The target was a bacterial MPN domain-containing protein.

Target sequence: MINEYKLVIPKSIKEQLFEHALSINPIESCGYLGGKDGEVTVFYPMTNVDNSPEHFSFDPKEQFATVKSARNEGLSLIGVYHSHPETPARLSDEDLKLFNDPDPVYIIVSLKNEKPDMAGFKIFKEDENTIEVHKVNLIERGD

Starting minibinder sequence: MEWRQLRIPEDSDDEIVQRILSRAIKLADSDGLSYERRRDPDHGYYWDIFVDMDELIDEFENE

Predicted structure:
Amino acid sequence: MINEYKLVIPKSIKEQLFEHALSINPIESCGYLGGKDGEVTVFYPMTNVDNSPEHFSFDPKEQFATVKSARNEGLSLIGVYHSHPETPARLSDEDLKLFNDPDPVYIIVSLKNEKPDMAGFKIFKEDENTIEVHKVNLIERGD
Amino acid sequence: MEWRQLRIPEDSDDEIVQRILSRAIKLADSDGLSYERRRDPDHGYYWDIFVDMDELIDEFENE
């Protein structure tokens, strides 16, 4: 079955996500991905203010600055990234509880195995009892 | 972008974060959007707010 959702991620940005996740492991890393027309062009690394291996929160000042930066560059914040130090690249029950914004692709980088991997998801919550999760086809582009 | 989710700790000692929190709650309430106070056993109370970030930035900078 063909995946309806796609997101193009340059190889260099994928490498930046892995490097970022590894640099603060075992603390969850997080950030925004900027781009347009289904293609990521900028990685905005963010501070996990929870300082936790199991969950993250953005610094509100960094969110503010990042939204302004994306607007000034004509980009949208099309992805939200975080890492799972010890669990697979899958949405946990906690992730599903916390992720209420339907616009971004949620990208999870897992460091569970020796080689990092990643997966992307779209989440739609019509109400508290109706949650749709769609796996996104992450297309790596050489740069 | 239309709406963004913000999660903001209630007890932050950063004055800028507190101003963002106050404005975000006011705008979310005015726009009929979700803003809920939650408790994280490890980190205390925080606010989970849906707000129009463009509107928030514009209001914040027009003070």

Nothing here was measured at the bench: every structure and every effect on binding is a computed prediction.

## Position 8

We begin with I to V at position 8, in the binder's first strand. Here the mutation kept predicted binding steady. Isoleucine rested against the target's P60, and valine, one carbon smaller, still reached it, so that extra carbon apparently contributed little. The starting design remained the incumbent, our best so far.

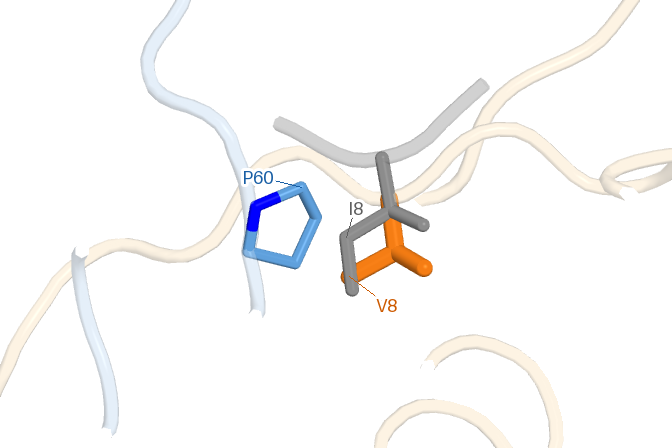
I to V at position 8 beside the target's P60, with the old side chain gray, the new one orange and target residues blue. In every panel, a dashed line is a polar contact in that particular model; the text follows the consensus of the predictions, so the two can differ.

## Position 17

The variant with V to R at position 17, in the first helix, was predicted to bind less tightly than the incumbent. Valine had touched the target's P60 and K61. Arginine kept P60 and formed a salt bridge with the target's D59, but lost K61. A compact, nonpolar side chain probably suited this spot better, and valine stayed.

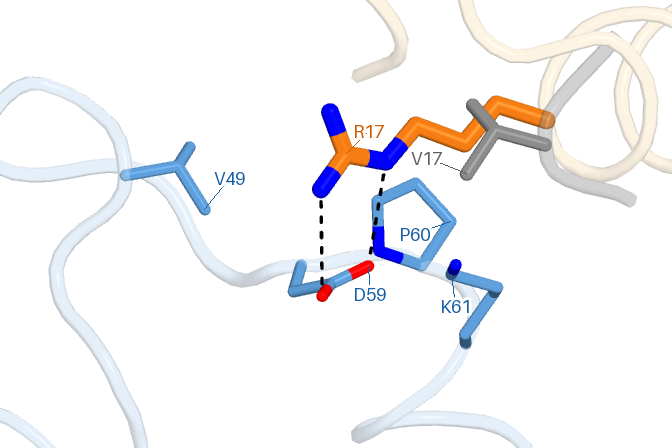
V to R at position 17, with the target's D59, P60 and K61.

## Position 43

With H to R at position 43, in the third strand, computed recognition of the target improved. Histidine had simply leaned on the target's H55. Arginine made a salt bridge with the target's D50 and hydrogen bonds to its H55 and S57, while the binder's D42 also gained a hydrogen bond to H55. Reach and positive charge seemed to suit this polar loop, and R43 was carried forward.

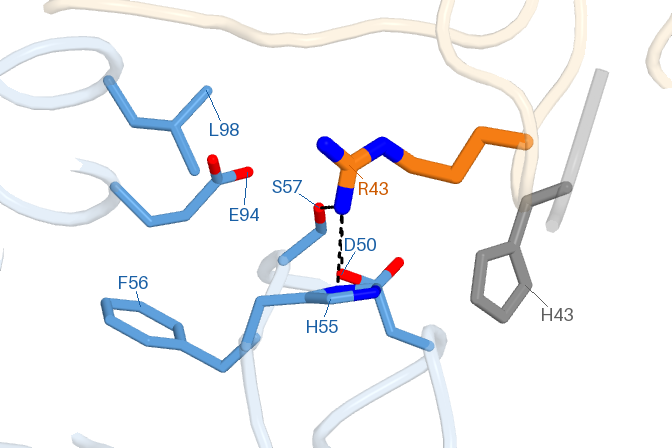
H to R at position 43, with the target's D50, H55 and S57.

## Position 60

The thing to know about F to E at position 60, in the second helix, is that it weakened the modelled interaction. Both side chains lay against the target's F64, but a charged carboxylate was presumably a poor substitute for an aromatic ring beside that nonpolar surface. Phenylalanine was retained.

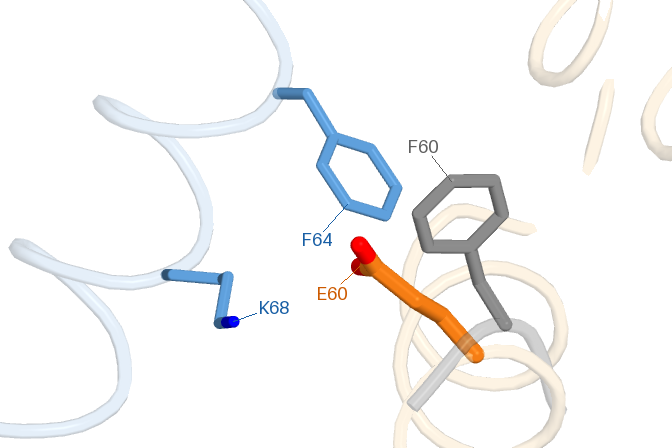
F to E at position 60, with the target's F64 and K68.

## Positions 4 and 54

Here R to K at position 4 and D to Q at position 54 together held predicted binding level. In the first strand, lysine touched the target's L77 but lacked arginine's hydrogen bond to that backbone and its salt bridge to D101. In the second helix, glutamine replaced a salt bridge to the target's R71 with a hydrogen bond and packing. Neither mutation was kept.

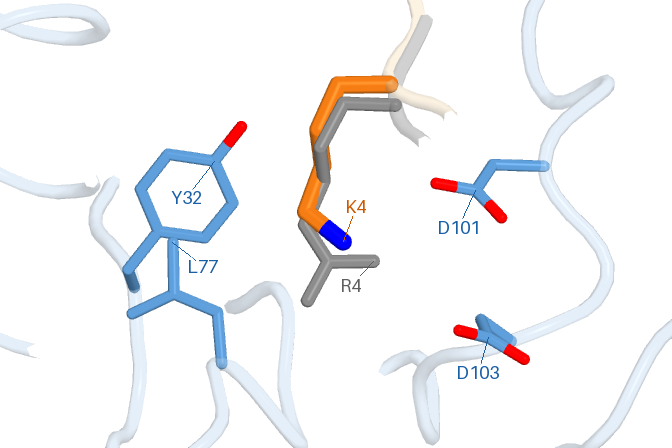
R to K at position 4, with the target's L77 and D101.

## Position 16

The variant with I to K at position 16, in the first helix, was computed to bind about as tightly as the incumbent. Lysine lay against the target's K61, as isoleucine had. Perhaps its long hydrocarbon stem supplied the contact while the two positive tips stayed apart. The incumbent stood.

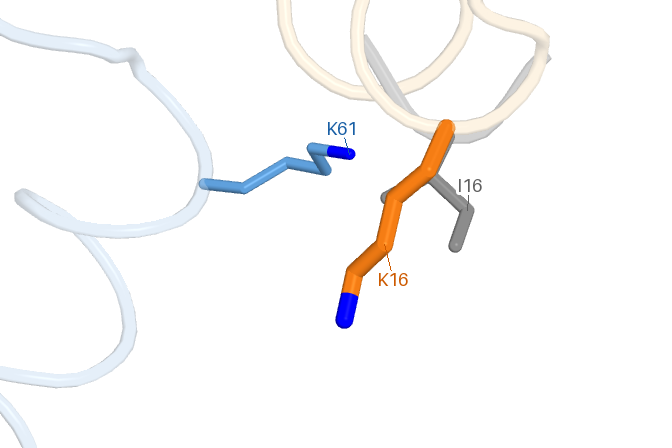
I to K at position 16, with the target's K61.

## Positions 4 and 5

When R to K at position 4 came with Q to P at position 5, predicted recognition continued essentially unaltered. Lysine again lost the hydrogen bond to the target's L77, but this time held the D101 salt bridge. Proline preserved the backbone hydrogen bond to the target's Q63 and touched D101, while giving up glutamine's bonds to the L98 and N100 backbone. Those bonds looked dispensable in this pairing, which was not adopted.

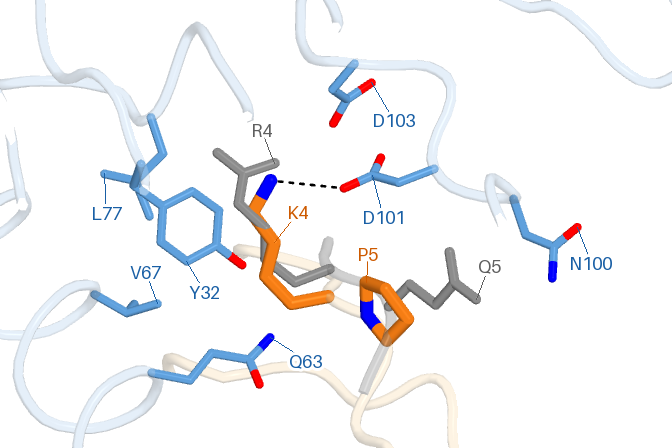
Q to P at position 5 and R to K at position 4, with the target's Q63, L77, N100 and D101.

## Positions 7 and 60

R to P at position 7, paired with F to I at position 60, weakened the predicted interaction. In the first strand, arginine had hydrogen-bonded to the backbone of the target's F56 and rested on L98, whereas proline only grazed the target. Isoleucine still met the target's F64. Proline often disturbs strands, but either mutation could have been responsible, and both were dropped.

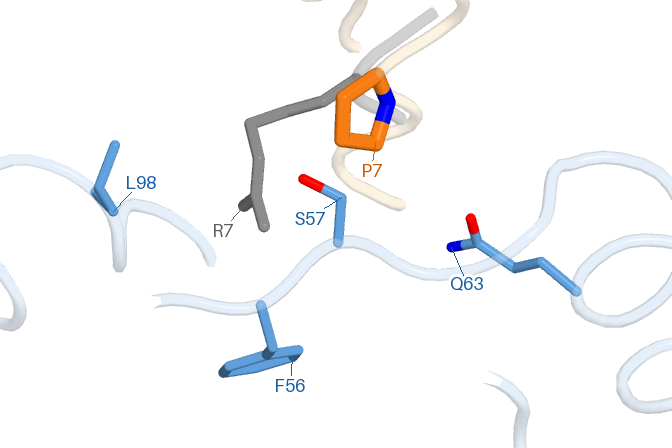
R to P at position 7, with the target's F56, Q63 and L98.

## Position 50

Here F to P at position 50, in the third strand, lowered computed binding. Phenylalanine had leaned on the target's D101, while proline found no lasting contact. The binder's Q5 also lost its hold on the target's L98 and N100, suggesting that the disturbance spread to the first strand. Phenylalanine stayed.

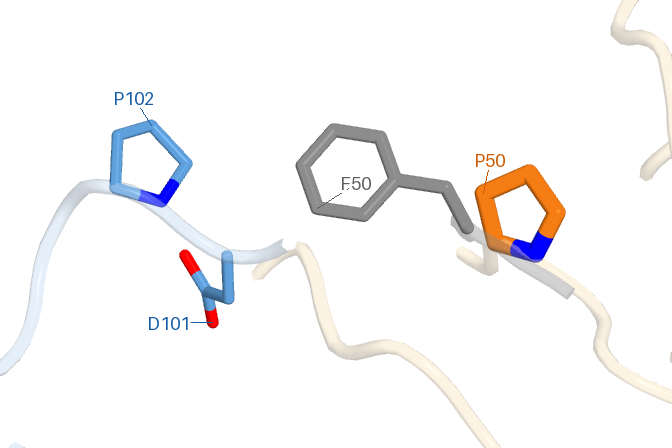
F to P at position 50, with the target's D101 and P102.

## Position 5

The variant with Q to D at position 5 was predicted to bind more tightly than the incumbent. Aspartate kept the hydrogen bonds to the target's Q63 and N100 backbone, lost the one to L98, and added another to N100 along with packing against F99. Its binder neighbours gained too, R4 meeting the target's Y32 and L77, and L6 meeting its P60. The shorter side chain may have seated the strand better. D5 was carried forward.

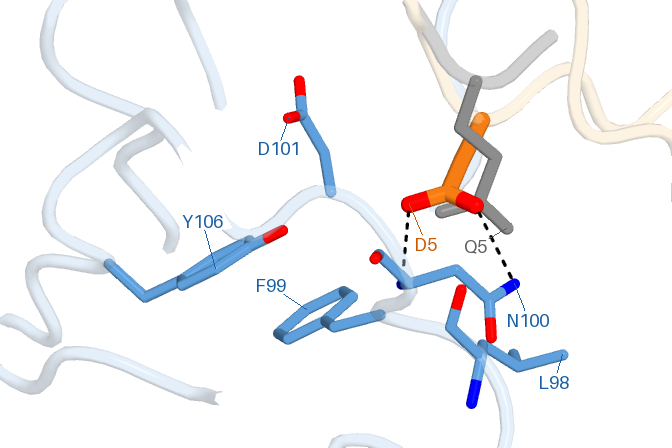
Q to D at position 5, with the target's L98, F99 and N100.

## Positions 3 and 20

With W to F at position 3 and I to M at position 20, modelled recognition improved. Both aromatic rings, in the first strand, merely brushed the target's D101. In the first helix, flexible methionine kept isoleucine's contacts with the target's P60 and F64 and also reached K61. That is a tempting explanation, but neither mutation was tried alone. Both joined the incumbent.

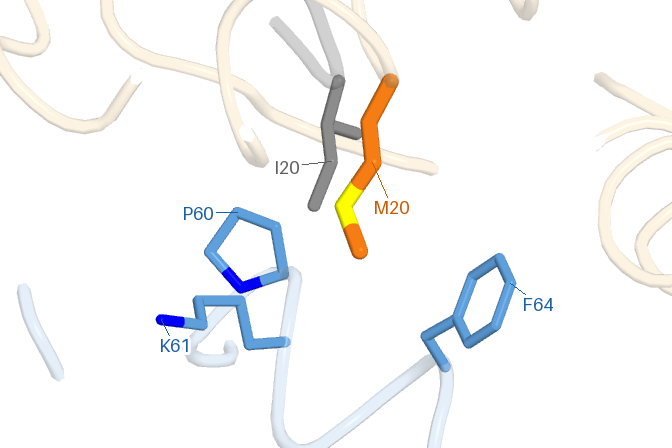
I to M at position 20, with the target's P60, K61 and F64.

## Position 42

The thing to know about D to E at position 42 is that it left the predicted interaction much as it was. This loop aspartate now only skimmed the target's H55. The longer glutamate also approached the target's D50 and S52, but engaged nothing firmly. Aspartate remained.

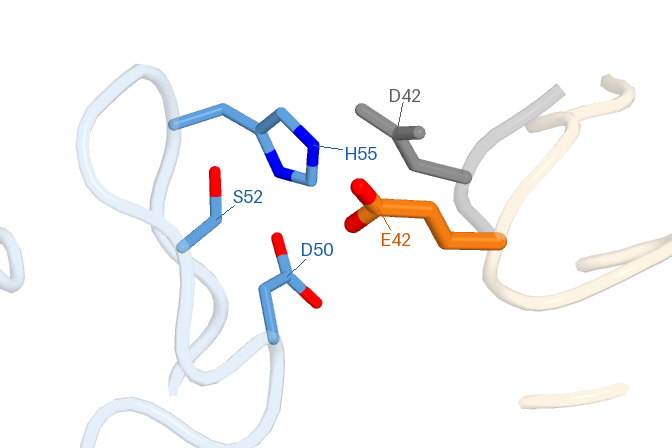
D to E at position 42, with the target's D50, S52 and H55.

## Position 54

Here D to K at position 54 lowered predicted binding. The salt bridge to the target's R71 disappeared, and lysine scarcely met that residue. Since neutral glutamine had been tolerated in an earlier pair, the likely problem was setting one positive charge against another. The incumbent kept its aspartate.

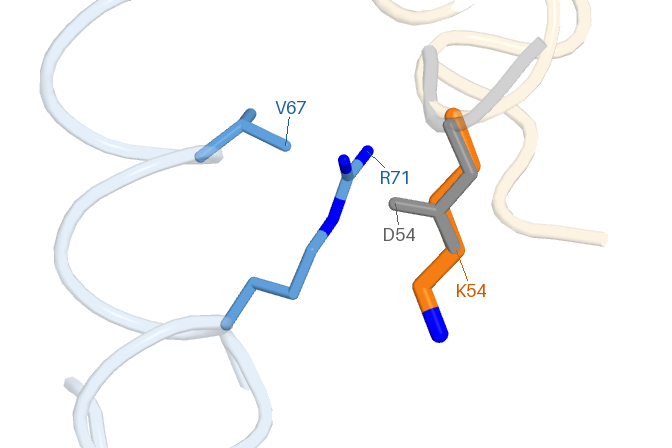
D to K at position 54, with the target's V67 and R71.

## Positions 7 and 50

The variant combining R to S at position 7 with F to H at position 50 was computed to bind less tightly than the incumbent. Serine kept a hydrogen bond to the target's S57 but no longer reached F56 or L98. Histidine preserved the packing against the target's N100 and D101. Lost reach was a plausible cause, though the two effects were not separated. Both mutations were discarded.

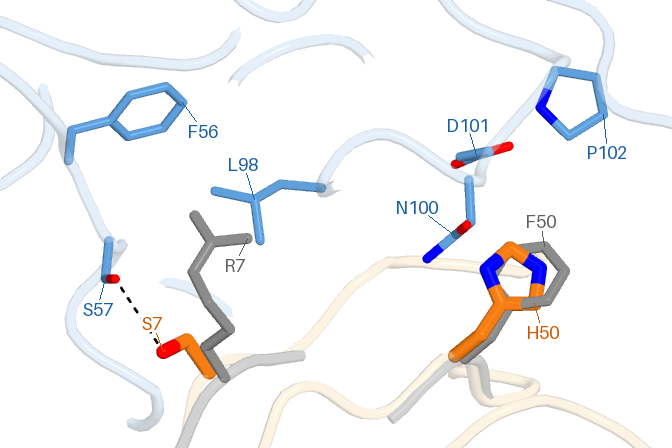
R to S at position 7 and F to H at position 50, with the target's F56, S57, L98, N100 and D101.

## Position 16 again

With I to F at position 16, predicted recognition stayed about the same. The ring kept the contact with the target's K61 and added F64. Elsewhere, the binder's E61 gained a salt bridge to the target's R71, while the binder's M20 lost touch with K61. The new contacts brought no clear advantage, and the incumbent stood.

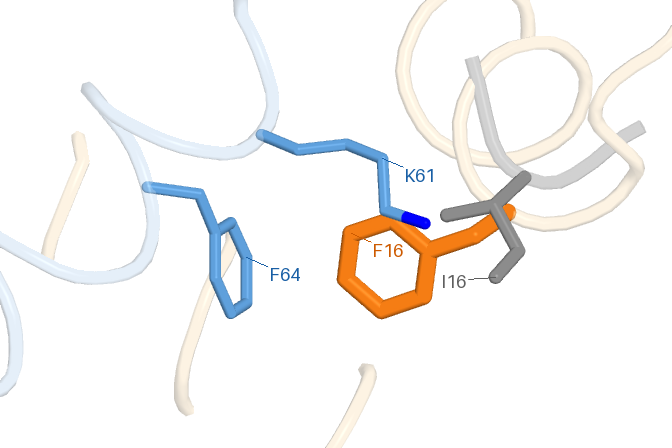
I to F at position 16, with the target's K61 and F64.

## Position 5 again

D to Y at position 5 weakened the modelled interaction. Tyrosine kept the backbone bond to the target's Q63 but lost aspartate's hydrogen bonds to N100 and its contact with F99. The binder's R4 and R7 also lost their respective bonds to the target's D101 and F56. The bulky ring may have shifted the strand, and it was rejected.

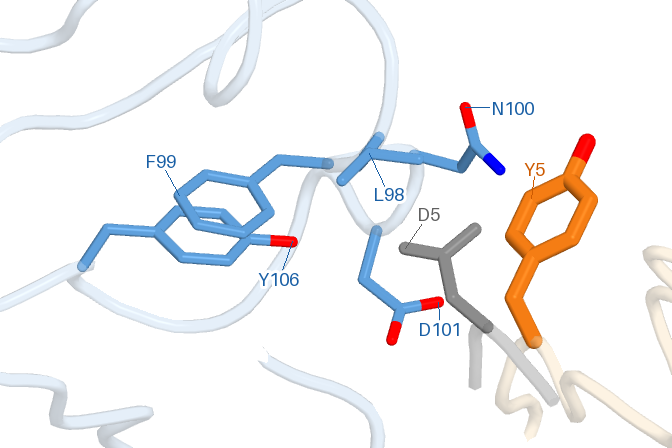
D to Y at position 5, with the target's F99, N100 and D101.

## Positions 5 and 53

Here D to Q at position 5, together with M to F at position 53, lowered computed binding. Glutamine returned to its earlier contacts, giving up the target's F99. In the second helix, phenylalanine touched the target's Q63 and V67 but lost methionine's contact with F64. Undoing an earlier gain probably contributed, leaving the effect of position 53 uncertain. Neither mutation was kept.

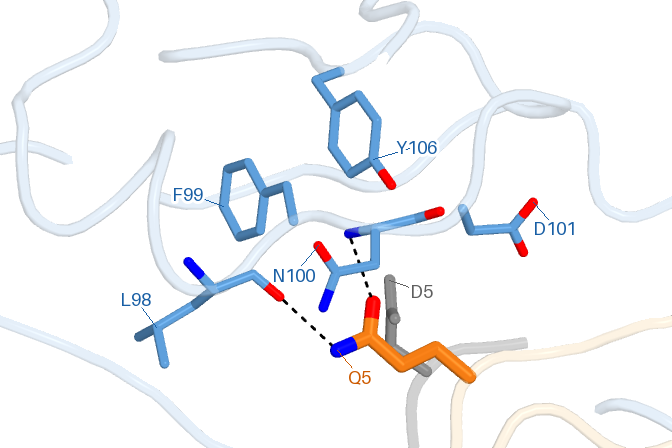
D to Q at position 5, with the target's L98, F99 and N100.

## Positions 4 and 16

The variant with R to K at position 4 and I to F at position 16 was predicted to bind more tightly than the incumbent. Lysine kept the salt bridge to the target's D101 and traded the L77 hydrogen bond for packing. Phenylalanine again spanned the target's K61 and F64. F16 alone had changed little, so lysine seemed to matter in this combination, although the contacts did not show why. Both were kept.

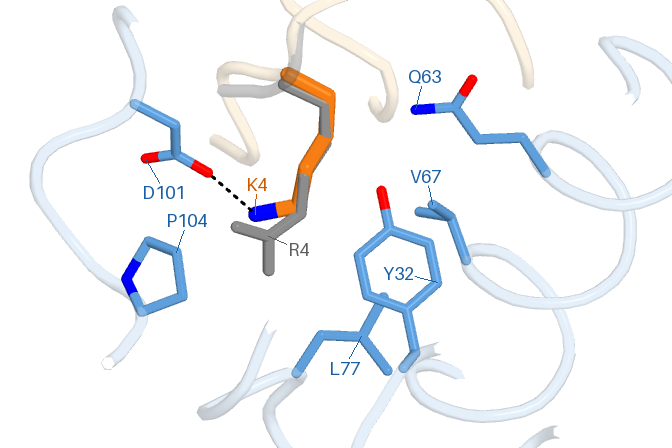
R to K at position 4, with the target's Y32, L77 and D101.

## What the predictions favored

That last variant was the best overall, with far better predicted binding than the start. It carried F3, K4, D5, F16, M20 and R43.

Final sequence: MEFKDLRIPEDSDDEFVQRMLSRAIKLADSDGLSYERRRDPDRGYYWDIFVDMDELIDEFENE

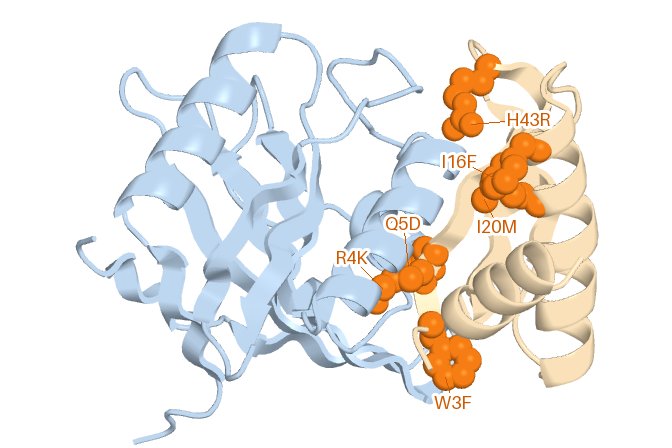
The final complex, with the target pale blue, the binder pale orange and side chains that differ from the start as orange spheres.

So what did this target want? The predictions favored nonpolar side chains over its P60, K61, F64 and V67, supplied by the binder's L6, F16, V17, M20, M53, L56, I57 and F60. Alongside, the binder's acidic D54, D58 and E61 paired with the target's R71 and K68.

At the target's loops, they favored a short aspartate at binder position 5 for N100 and an arginine at 43 for D50 and S57. The best design also had a positive residue at 4 and a ring at 50 against the target's D101, and a long arginine at 7 reaching its F56 and L98.

The predictions argued against arginine at binder position 17, glutamate at 60, lysine at 54, tyrosine at 5 and proline at 50. Replacing the binder's R7 also looked unfavorable, though that evidence came only from paired mutations.